# Shaping a minibinder along the edge of a β-strand

The starting design is a 94-residue minibinder that lays its first β-strand alongside a strand of its target, a biotin/lipoyl-containing protein from Dokdonia. Its first helix rests against the neighboring surface.

Target sequence: MSSPNIITFKCPPGMNADDSVTVDKLTITLNQKVKKGQLLAILSSGNYEVEITAESDGIITELLIEEDQILHRNDIMWKIKTINIAN

Starting binder: SPPYKKLTDEQIDELIRFVRELVEEYQRNPKKGVGSWHLRIINARPDEPPEIELSVEVKREEVLEEILERIRKKLEELLEGGEVILRGKARPLN

Backbone model:
């Protein structure tokens, strides 16, 4: 069995000079178990929002943001230890 | 695992810019009758294609259809053969 994967999730790049977003909703807490497809956060800027969902089962091992926080591209948001049992 | 090609962060940024510029073009033309807009991007559901929803205040629904067609063509360029769900919601503009 290989080492577990820790995936760092970073704020997606914004647009142009206003490349920041606000954390409109944060559904997760530190050490929470999440399932593939589970909504983790909603980010918004101006007239758009992007829903962020879990790409795999895992556990939130670091949570570096809170609701209403202003983020910039590449800000680290959380880390997830994946639970995909290796073959 | 498989199945659906996802938009990259760079593609999401390009899509957002394209949609903003497109809708602002319509907003500047009073004959088009376009008001506020909201774009929702859902890109991380592993068993479903990316989903894009545009909600726009319009006087005439065919204007939303025009906007959606231009967005569809842009999405085809961005995804290069990937599937995507594009939905529009017209809201009344007074």
């Amino acid at each position: 069995m290989s080492s577990p994967n820790i995936i760092t999730f970073k704020c997606p790049p914004g647009m142009n000079a206003d490349d920041s977003v606000t954390v409109d909703k944060l559904t997760i807490t530190l050490n929470q178990k999440v399932k593939k497809g589970q909504l983790l956060a909603i980010l918004s800027s101006g007239n758009y929002e992007v829903e962020i969902t879990a790409e795999s089962d895992g556990i939130i091992t670091e949570l570096l943001i809170e609701e209403d926080q202003i983020l910039h591209r590449n800000d680290i948001m959380w880390k997830i230890k994946t639970i995909n049992i290796a073959n | 695992s498989p199945p659906y090609k996802k938009l990259t962060d760079e593609q999401i940024d390009e899509l957002i810019r394209f949609v903003r510029e497109l809708v602002e073009e319509y907003q500047r033309n009073p004959k088009k009758g376009v008001g506020s807009w909201h774009l929702r991007i859902i890109n991380a559901r592993p068993d479903e294609p990316p989903e894009i929803e545009l909600s726009v205040e319009v006087k005439r629904e065919e204007v939303l259809e025009e906007i959606l067609e231009r967005i569809r063509k842009k999405l085809e360029e961005l995804l290069e053969g990937g599937e995507v769900i594009l939905r529009g919601k017209a809201r009344p503009l007074n």

All structures and binding effects described here are predictions from a model, not experimental results.

Binder residues L39 and I41 pair with the target through backbone hydrogen bonds spanning its N47, E49 and E51, while the binder's R40 forms a salt bridge with target E49. On the binder's helix, D13 meets the target's P13 and G14, I16 leans on its Y48, and R20 reaches its M15. Each variant is built on the running best and compared with it, and every swap is in the binder.

## The paired strand

With I42V/N43K, the modelled interaction gets stronger. V42 keeps the contact that isoleucine made with target E51. N43 only grazed that glutamate, whereas K43 forms a backbone hydrogen bond with it and lays its side chain against target V50. Binder K6 also picks up a salt bridge with target E55. Longer strand pairing is a plausible explanation, though the swaps are not tested separately. Both carry forward into the new running best.

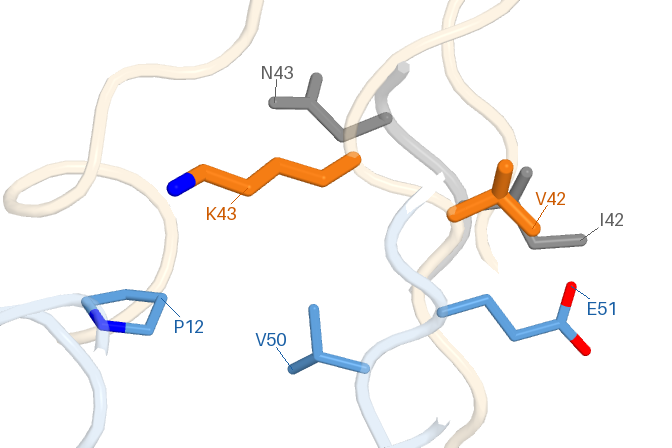
I42V/N43K near target P12, V50 and E51, with old side chains in gray, new ones in orange and target residues in blue. Only one of the repeated predictions is pictured each time, with dashes for its possible hydrogen bonds; the discussion ignores those that don't recur across predictions.

R40A/A44G is predicted to weaken binding. In the running best, R40 lies across target E49 and E51, its salt bridge now going to E51. Alanine reaches only E49 and offers no charge. In the loop after the strand, G44 keeps alanine's backbone hydrogen bond to target T53 but probably adds flexibility. Either change could be costly, and neither is kept.

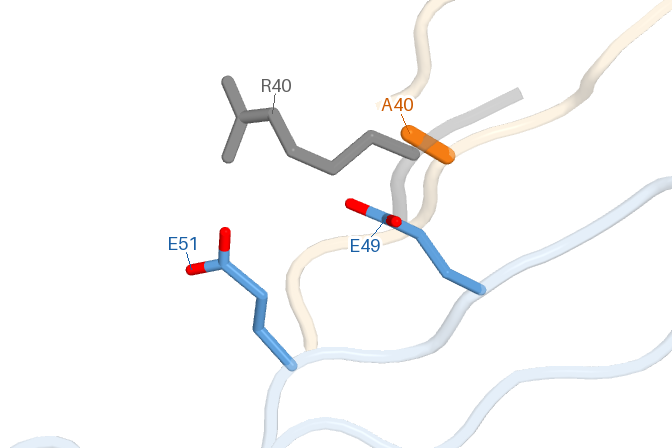
R40A beside target E49 and E51.

The calculation finds I16W/I41K strongly unfavorable, and the model can no longer place the binder with confidence. I16 had rested on target Y48, and I41 on target V50 in the middle of the paired strand. A bulky tryptophan and a charged lysine could each upset this hydrophobic region, but there are no reliable new contacts to interpret.

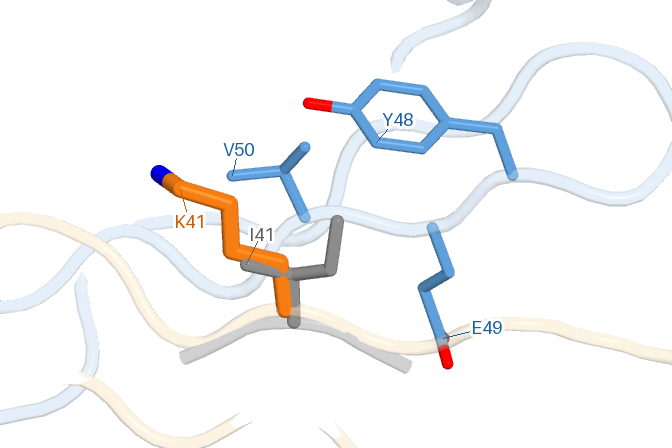
I41K with target Y48, E49 and V50.

## The loops and the end of the strand

R45P is predicted to stabilize the complex substantially. The arginine had no lasting contact with the target, while proline settles against its K36 and G37. Binder K43 now hydrogen-bonds through the backbone to target T53, although A44 gives up its own bond to that residue and the K6 salt bridge disappears. Proline restricts the backbone, so it may hold the loop in a shape that lets the strands pair farther. This variant becomes the running best.

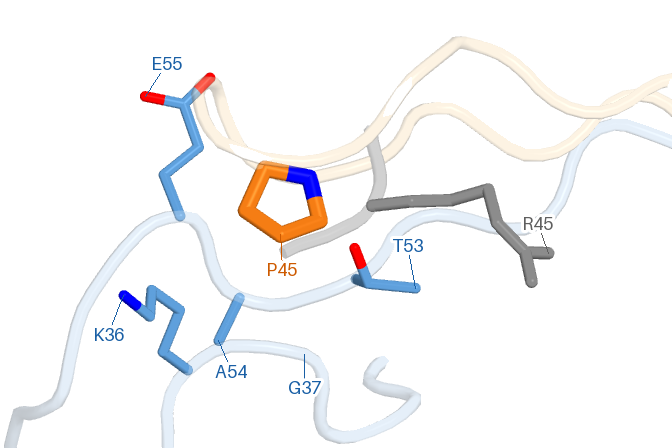
R45P among target K36, G37, T53, A54 and E55.

K6N leaves predicted binding about where it was. In the running best, this lysine in the binder's N-terminal loop has no consistent partner, and asparagine merely brushes target E55. The position seems peripheral, and K6 stays.

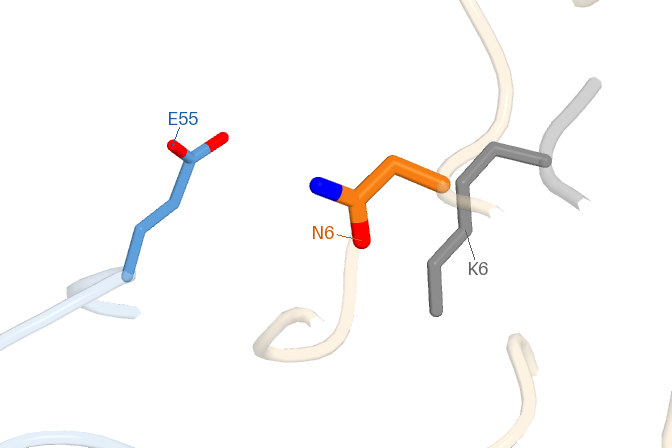
K6N near target E55.

K43R is predicted to be tolerated, with no clear gain or loss. Arginine preserves the backbone bonds to target E51 and T53 and the contact with V50, and also reaches the target's F9 and I52. Both side chains offer a long hydrocarbon stem with a charged tip, which may be why they perform alike despite the extra contacts. K43 is retained.

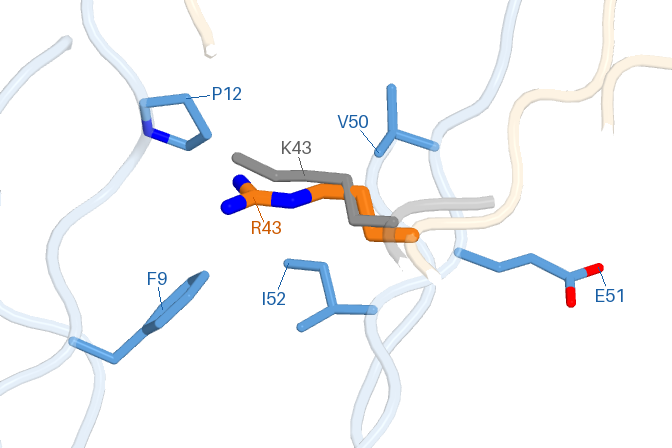
K43R with target F9, P12, V50, E51 and I52.

For R40K, the modelled interaction is essentially unchanged. Like arginine, lysine lies along target E49 and E51 and forms a salt bridge with E51. Either long, positive side chain appears to suit this acidic face of the strand, and R40 remains.

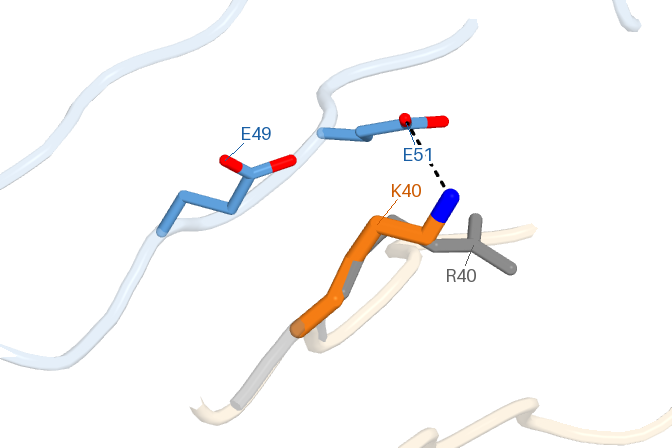
R40K next to target E49 and E51.

P45H is disfavored by the calculation. Histidine still touches target K36 and G37 and adds E55, so lost contacts do not explain the result. It does lack the ring that ties proline's side chain to its backbone, which supports the idea that loop shape matters here.

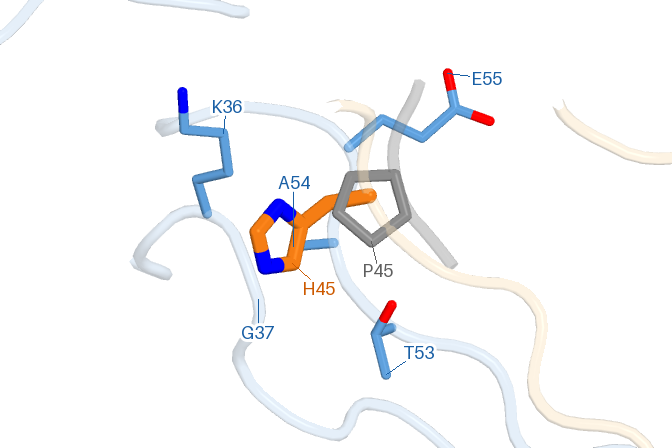
P45H with target K36, G37, T53, A54 and E55.

T8S/A44G is predicted to destabilize the complex. Neither threonine nor serine at binder position 8 engages the target. A44 only skims target T53, and glycine skims T53 and E55. These contacts say little. Glycine may loosen the loop just before P45, but its effect is not isolated, and the variant is set aside.

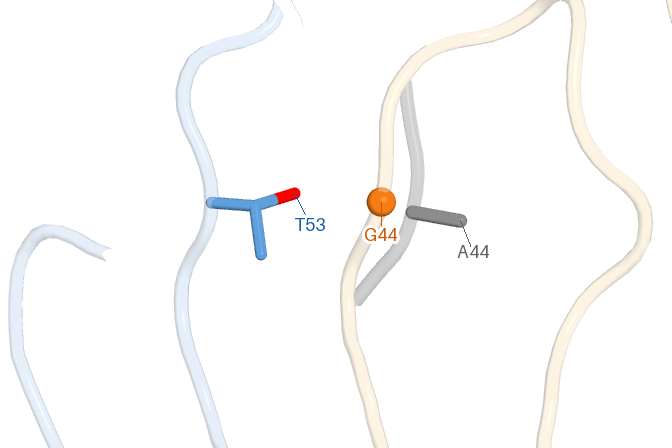
A44G beside target T53.

With K43N/P92S, predicted binding becomes much weaker and the binder sits differently on the target. Asparagine hydrogen-bonds to target E51 and T53, but lysine's backbone-to-backbone pairing and its contact with target V50 are gone. Binder R40 loses its salt bridge, and binder D9 ends up near the like-charged target E55. Position 92, in the binder's third strand, stays out of the interface, though replacing its proline could affect the fold.

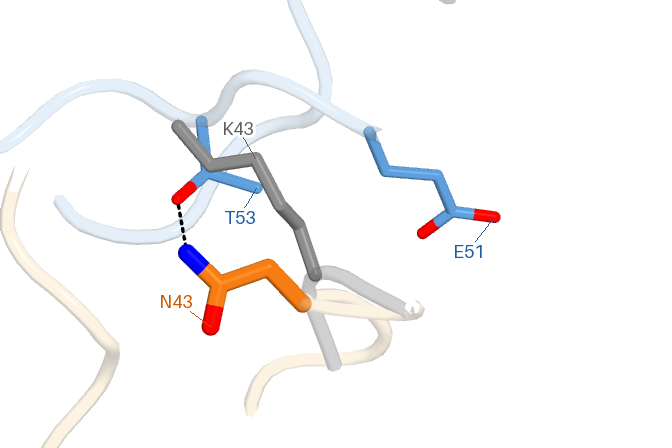
K43N with target E51 and T53, the old binder overlaid on the new pose.

## The strand's side chains and the adjoining loop

H38S/I41L weakens the modelled interaction. H38 rested against target Y48 and E49 and hydrogen-bonded to E49, whereas the small serine only grazes target N47. L41 keeps the backbone pairing and gains contact with target Y48 and V50. The lost histidine contacts could explain the decline, as could exchanging a β-branched residue, well suited to strands, for leucine. New salt bridges elsewhere do not make up for it.

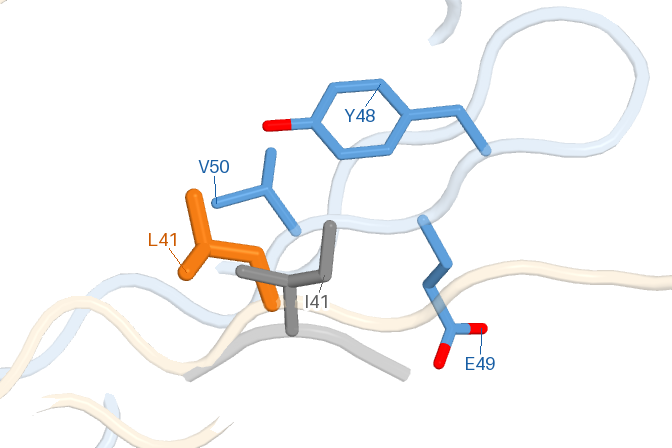
I41L with target Y48, E49 and V50.

P45F/P46L is predicted to be highly damaging. The prolines sat against the target, P45 at K36 and G37 and P46 at E55. Phenylalanine now meets target G37 and T53, leucine moves to target K36, and binder K43 loses its backbone pairing with T53. Larger hydrophobic groups seem a poor substitute for a constrained loop.

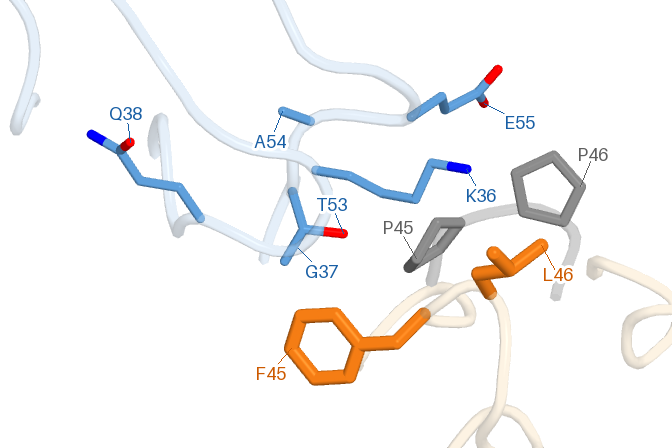
P45F/P46L among target K36, G37, Q38, T53, A54 and E55.

The calculation also disfavors D9F/P45R. On the binder's helix, phenylalanine keeps aspartate's contact with target P12 and adds target I52. In the loop, arginine leaves target K36 and G37 and hardly reaches T53. Binder K43 loses its pairing with T53, and binder D47 loses a salt bridge with target K36. This largely reverses what R45P brought, so the loop is a likely cause, while the effect of F9 on the binder remains unresolved.

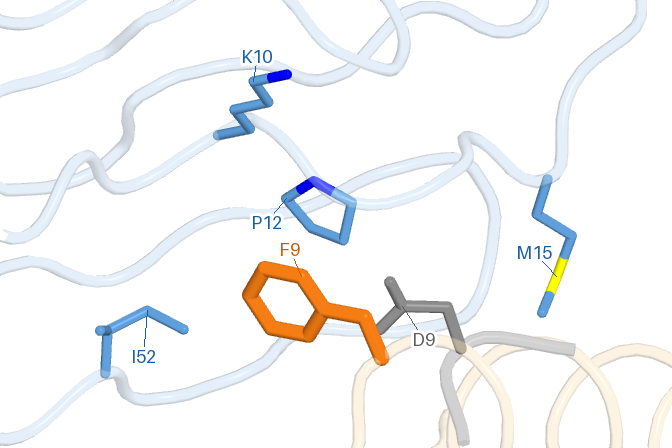
D9F near target K10, P12, M15 and I52.

D9S/L39V/R40A/D47E is predicted to weaken binding sharply, and no dependable arrangement of the complex emerges. All of the replaced residues were at the interface: D9 against target P12, L39 paired with the target strand and touching its Y48, and R40 and D47 in salt bridges with target E51 and K36. The loss cannot be assigned to any one swap.

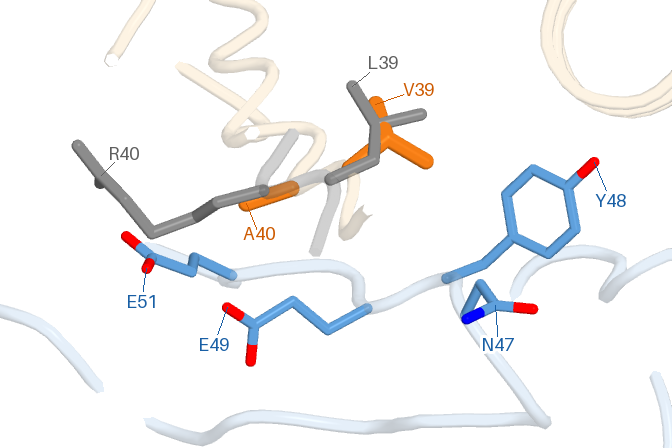
L39V/R40A along target N47, Y48, E49 and E51.

## The helix and the neighboring strand

T8S/D13E/I16Y/K31E is predicted to be advantageous. D13 made only a glancing contact with target N16, while the longer glutamate lies against the target's P13 and M15 and forms a salt bridge with its R73. I16 touched just Y48 on the target. Tyrosine keeps that contact, spreads onto M15 and N47, and hydrogen-bonds to the N47 backbone.

Binder I12 and I41 also close in on target Y48, as L39 loses touch with it. Positions 8 and 31 remain out of contact, so the helix swaps are the likelier contributors, though none is isolated. All four enter the running best.

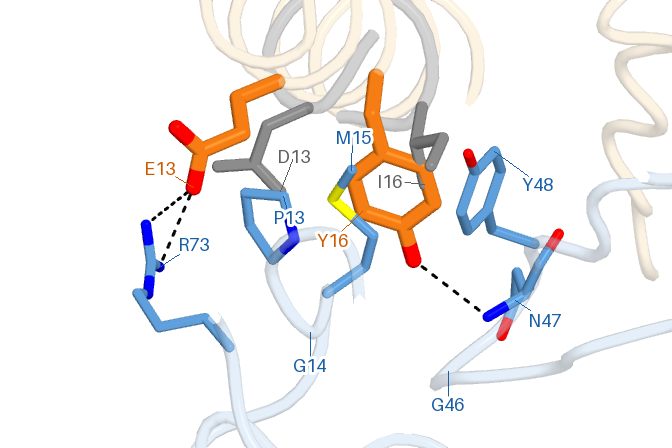
D13E/I16Y with target P13, G14, M15, G46, N47, Y48 and R73.

Under Y16F/V42S, the modelled interaction gets weaker. Phenylalanine covers the same target residues, M15, N47 and Y48, but has no hydroxyl to bond to the N47 backbone. Serine trades valine's packing against target E51 for a hydrogen bond, and binder K43 loses its pairing with target T53. Both the missing hydroxyl and serine's lower preference for strands may contribute.

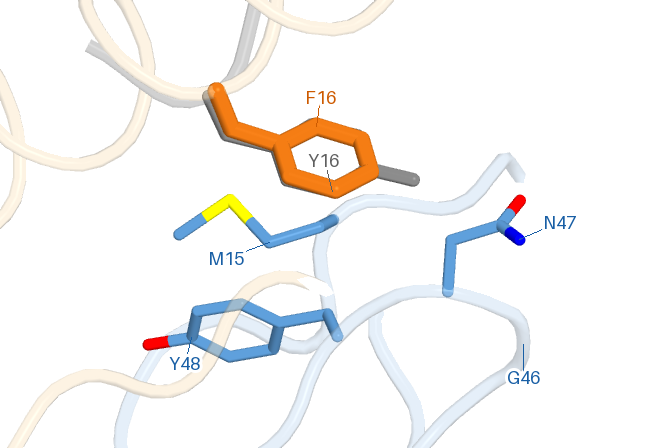
Y16F with target M15, G46, N47 and Y48.

R40K/K43A/A44V/D47G is predicted to destabilize the complex markedly. K40 keeps the salt bridge with target E51, and V44, like alanine, scarcely meets target T53. A43 preserves the backbone bonds but gives up lysine's contacts with target V50 and I52, while G47 loses aspartate's salt bridge with target K36. Binder Y16 also lets go of target N47. Since R40K was tolerated earlier, the other swaps are more suspect, and backbone pairing alone appears insufficient.

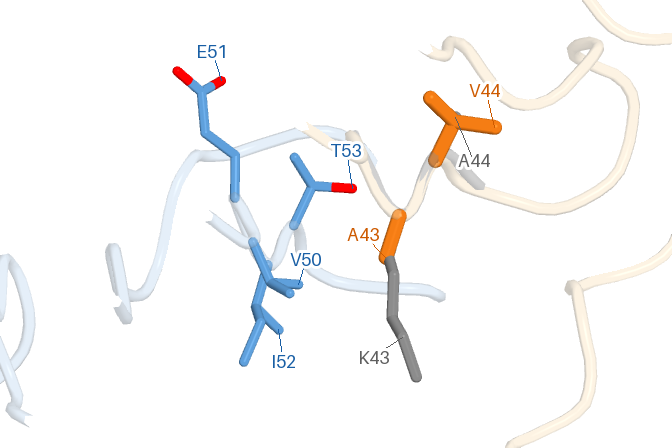
K43A/A44V along target V50, E51, I52 and T53.

D9R is disfavored by the calculation. Aspartate nestled against target P12 and P13. Arginine keeps P13 and hydrogen-bonds to the target's N74 and C11 backbone, but loses P12. The new bonds may not repay that loss, or a positive charge may be unwelcome near target R73. D9 stays.

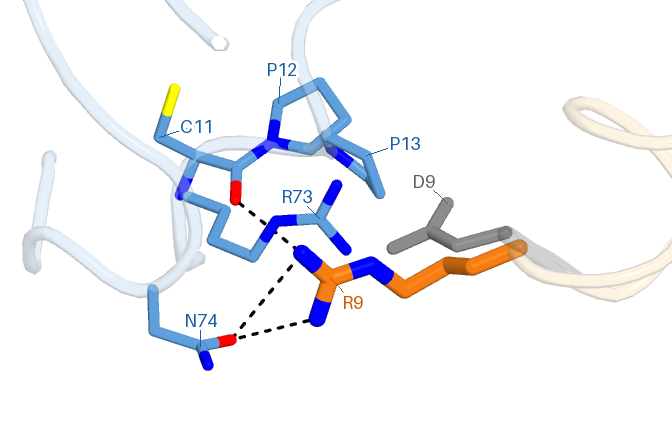
D9R with target C11, P12, P13, R73 and N74.

## The complete interface

The best design overall is the one reached with T8S/D13E/I16Y/K31E, which also carries I42V/N43K and R45P. Its interface is modelled with confidence, and it is predicted to bind much more strongly than the starting design.

Final binder: SPPYKKLSDEQIEELYRFVRELVEEYQRNPEKGVGSWHLRIVKAPPDEPPEIELSVEVKREEVLEEILERIRKKLEELLEGGEVILRGKARPLN

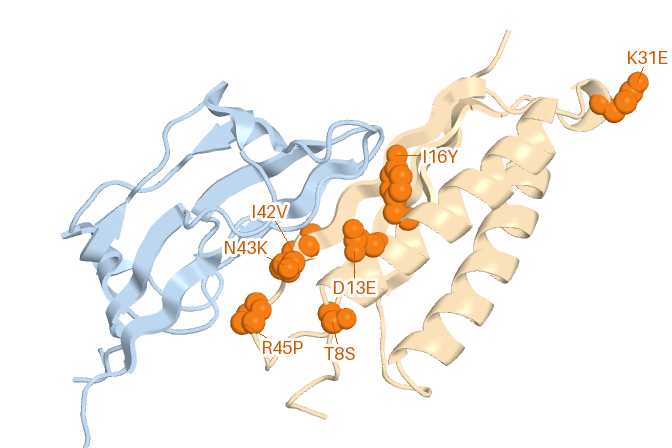
The whole final complex, with the target in pale blue, the binder in pale orange and side chains that differ from the start as orange spheres.

The predictions favor a binder strand that pairs with the target from N47 to T53, through the backbones of binder positions 39, 41 and 43. Along it, they favor arginine or lysine at 40, facing target E49 and E51, and a long side chain, again lysine or arginine, at 43 over target V50. H38 and the β-branched I41 and V42 are worth keeping, though the evidence comes from combined swaps.

The clearest single preference is proline at binder position 45, against target K36 and G37. Beside it, P46 meets target E55 and the acidic D47 complements target K36. On the helix, the favored set is aspartate at 9 by target P12 and P13, glutamate at 13 reaching target R73, and tyrosine at 16, with its ring on target M15 and Y48 and its hydroxyl at the N47 backbone.

The calculations argue against replacing P45 or placing arginine at 9. Less directly, they warn against glycine at 44 or 47, a charge at 41, and short side chains at 40 or 43. Extra contacts alone are a poor guide on this target, where several variants gain them without any improvement in predicted binding.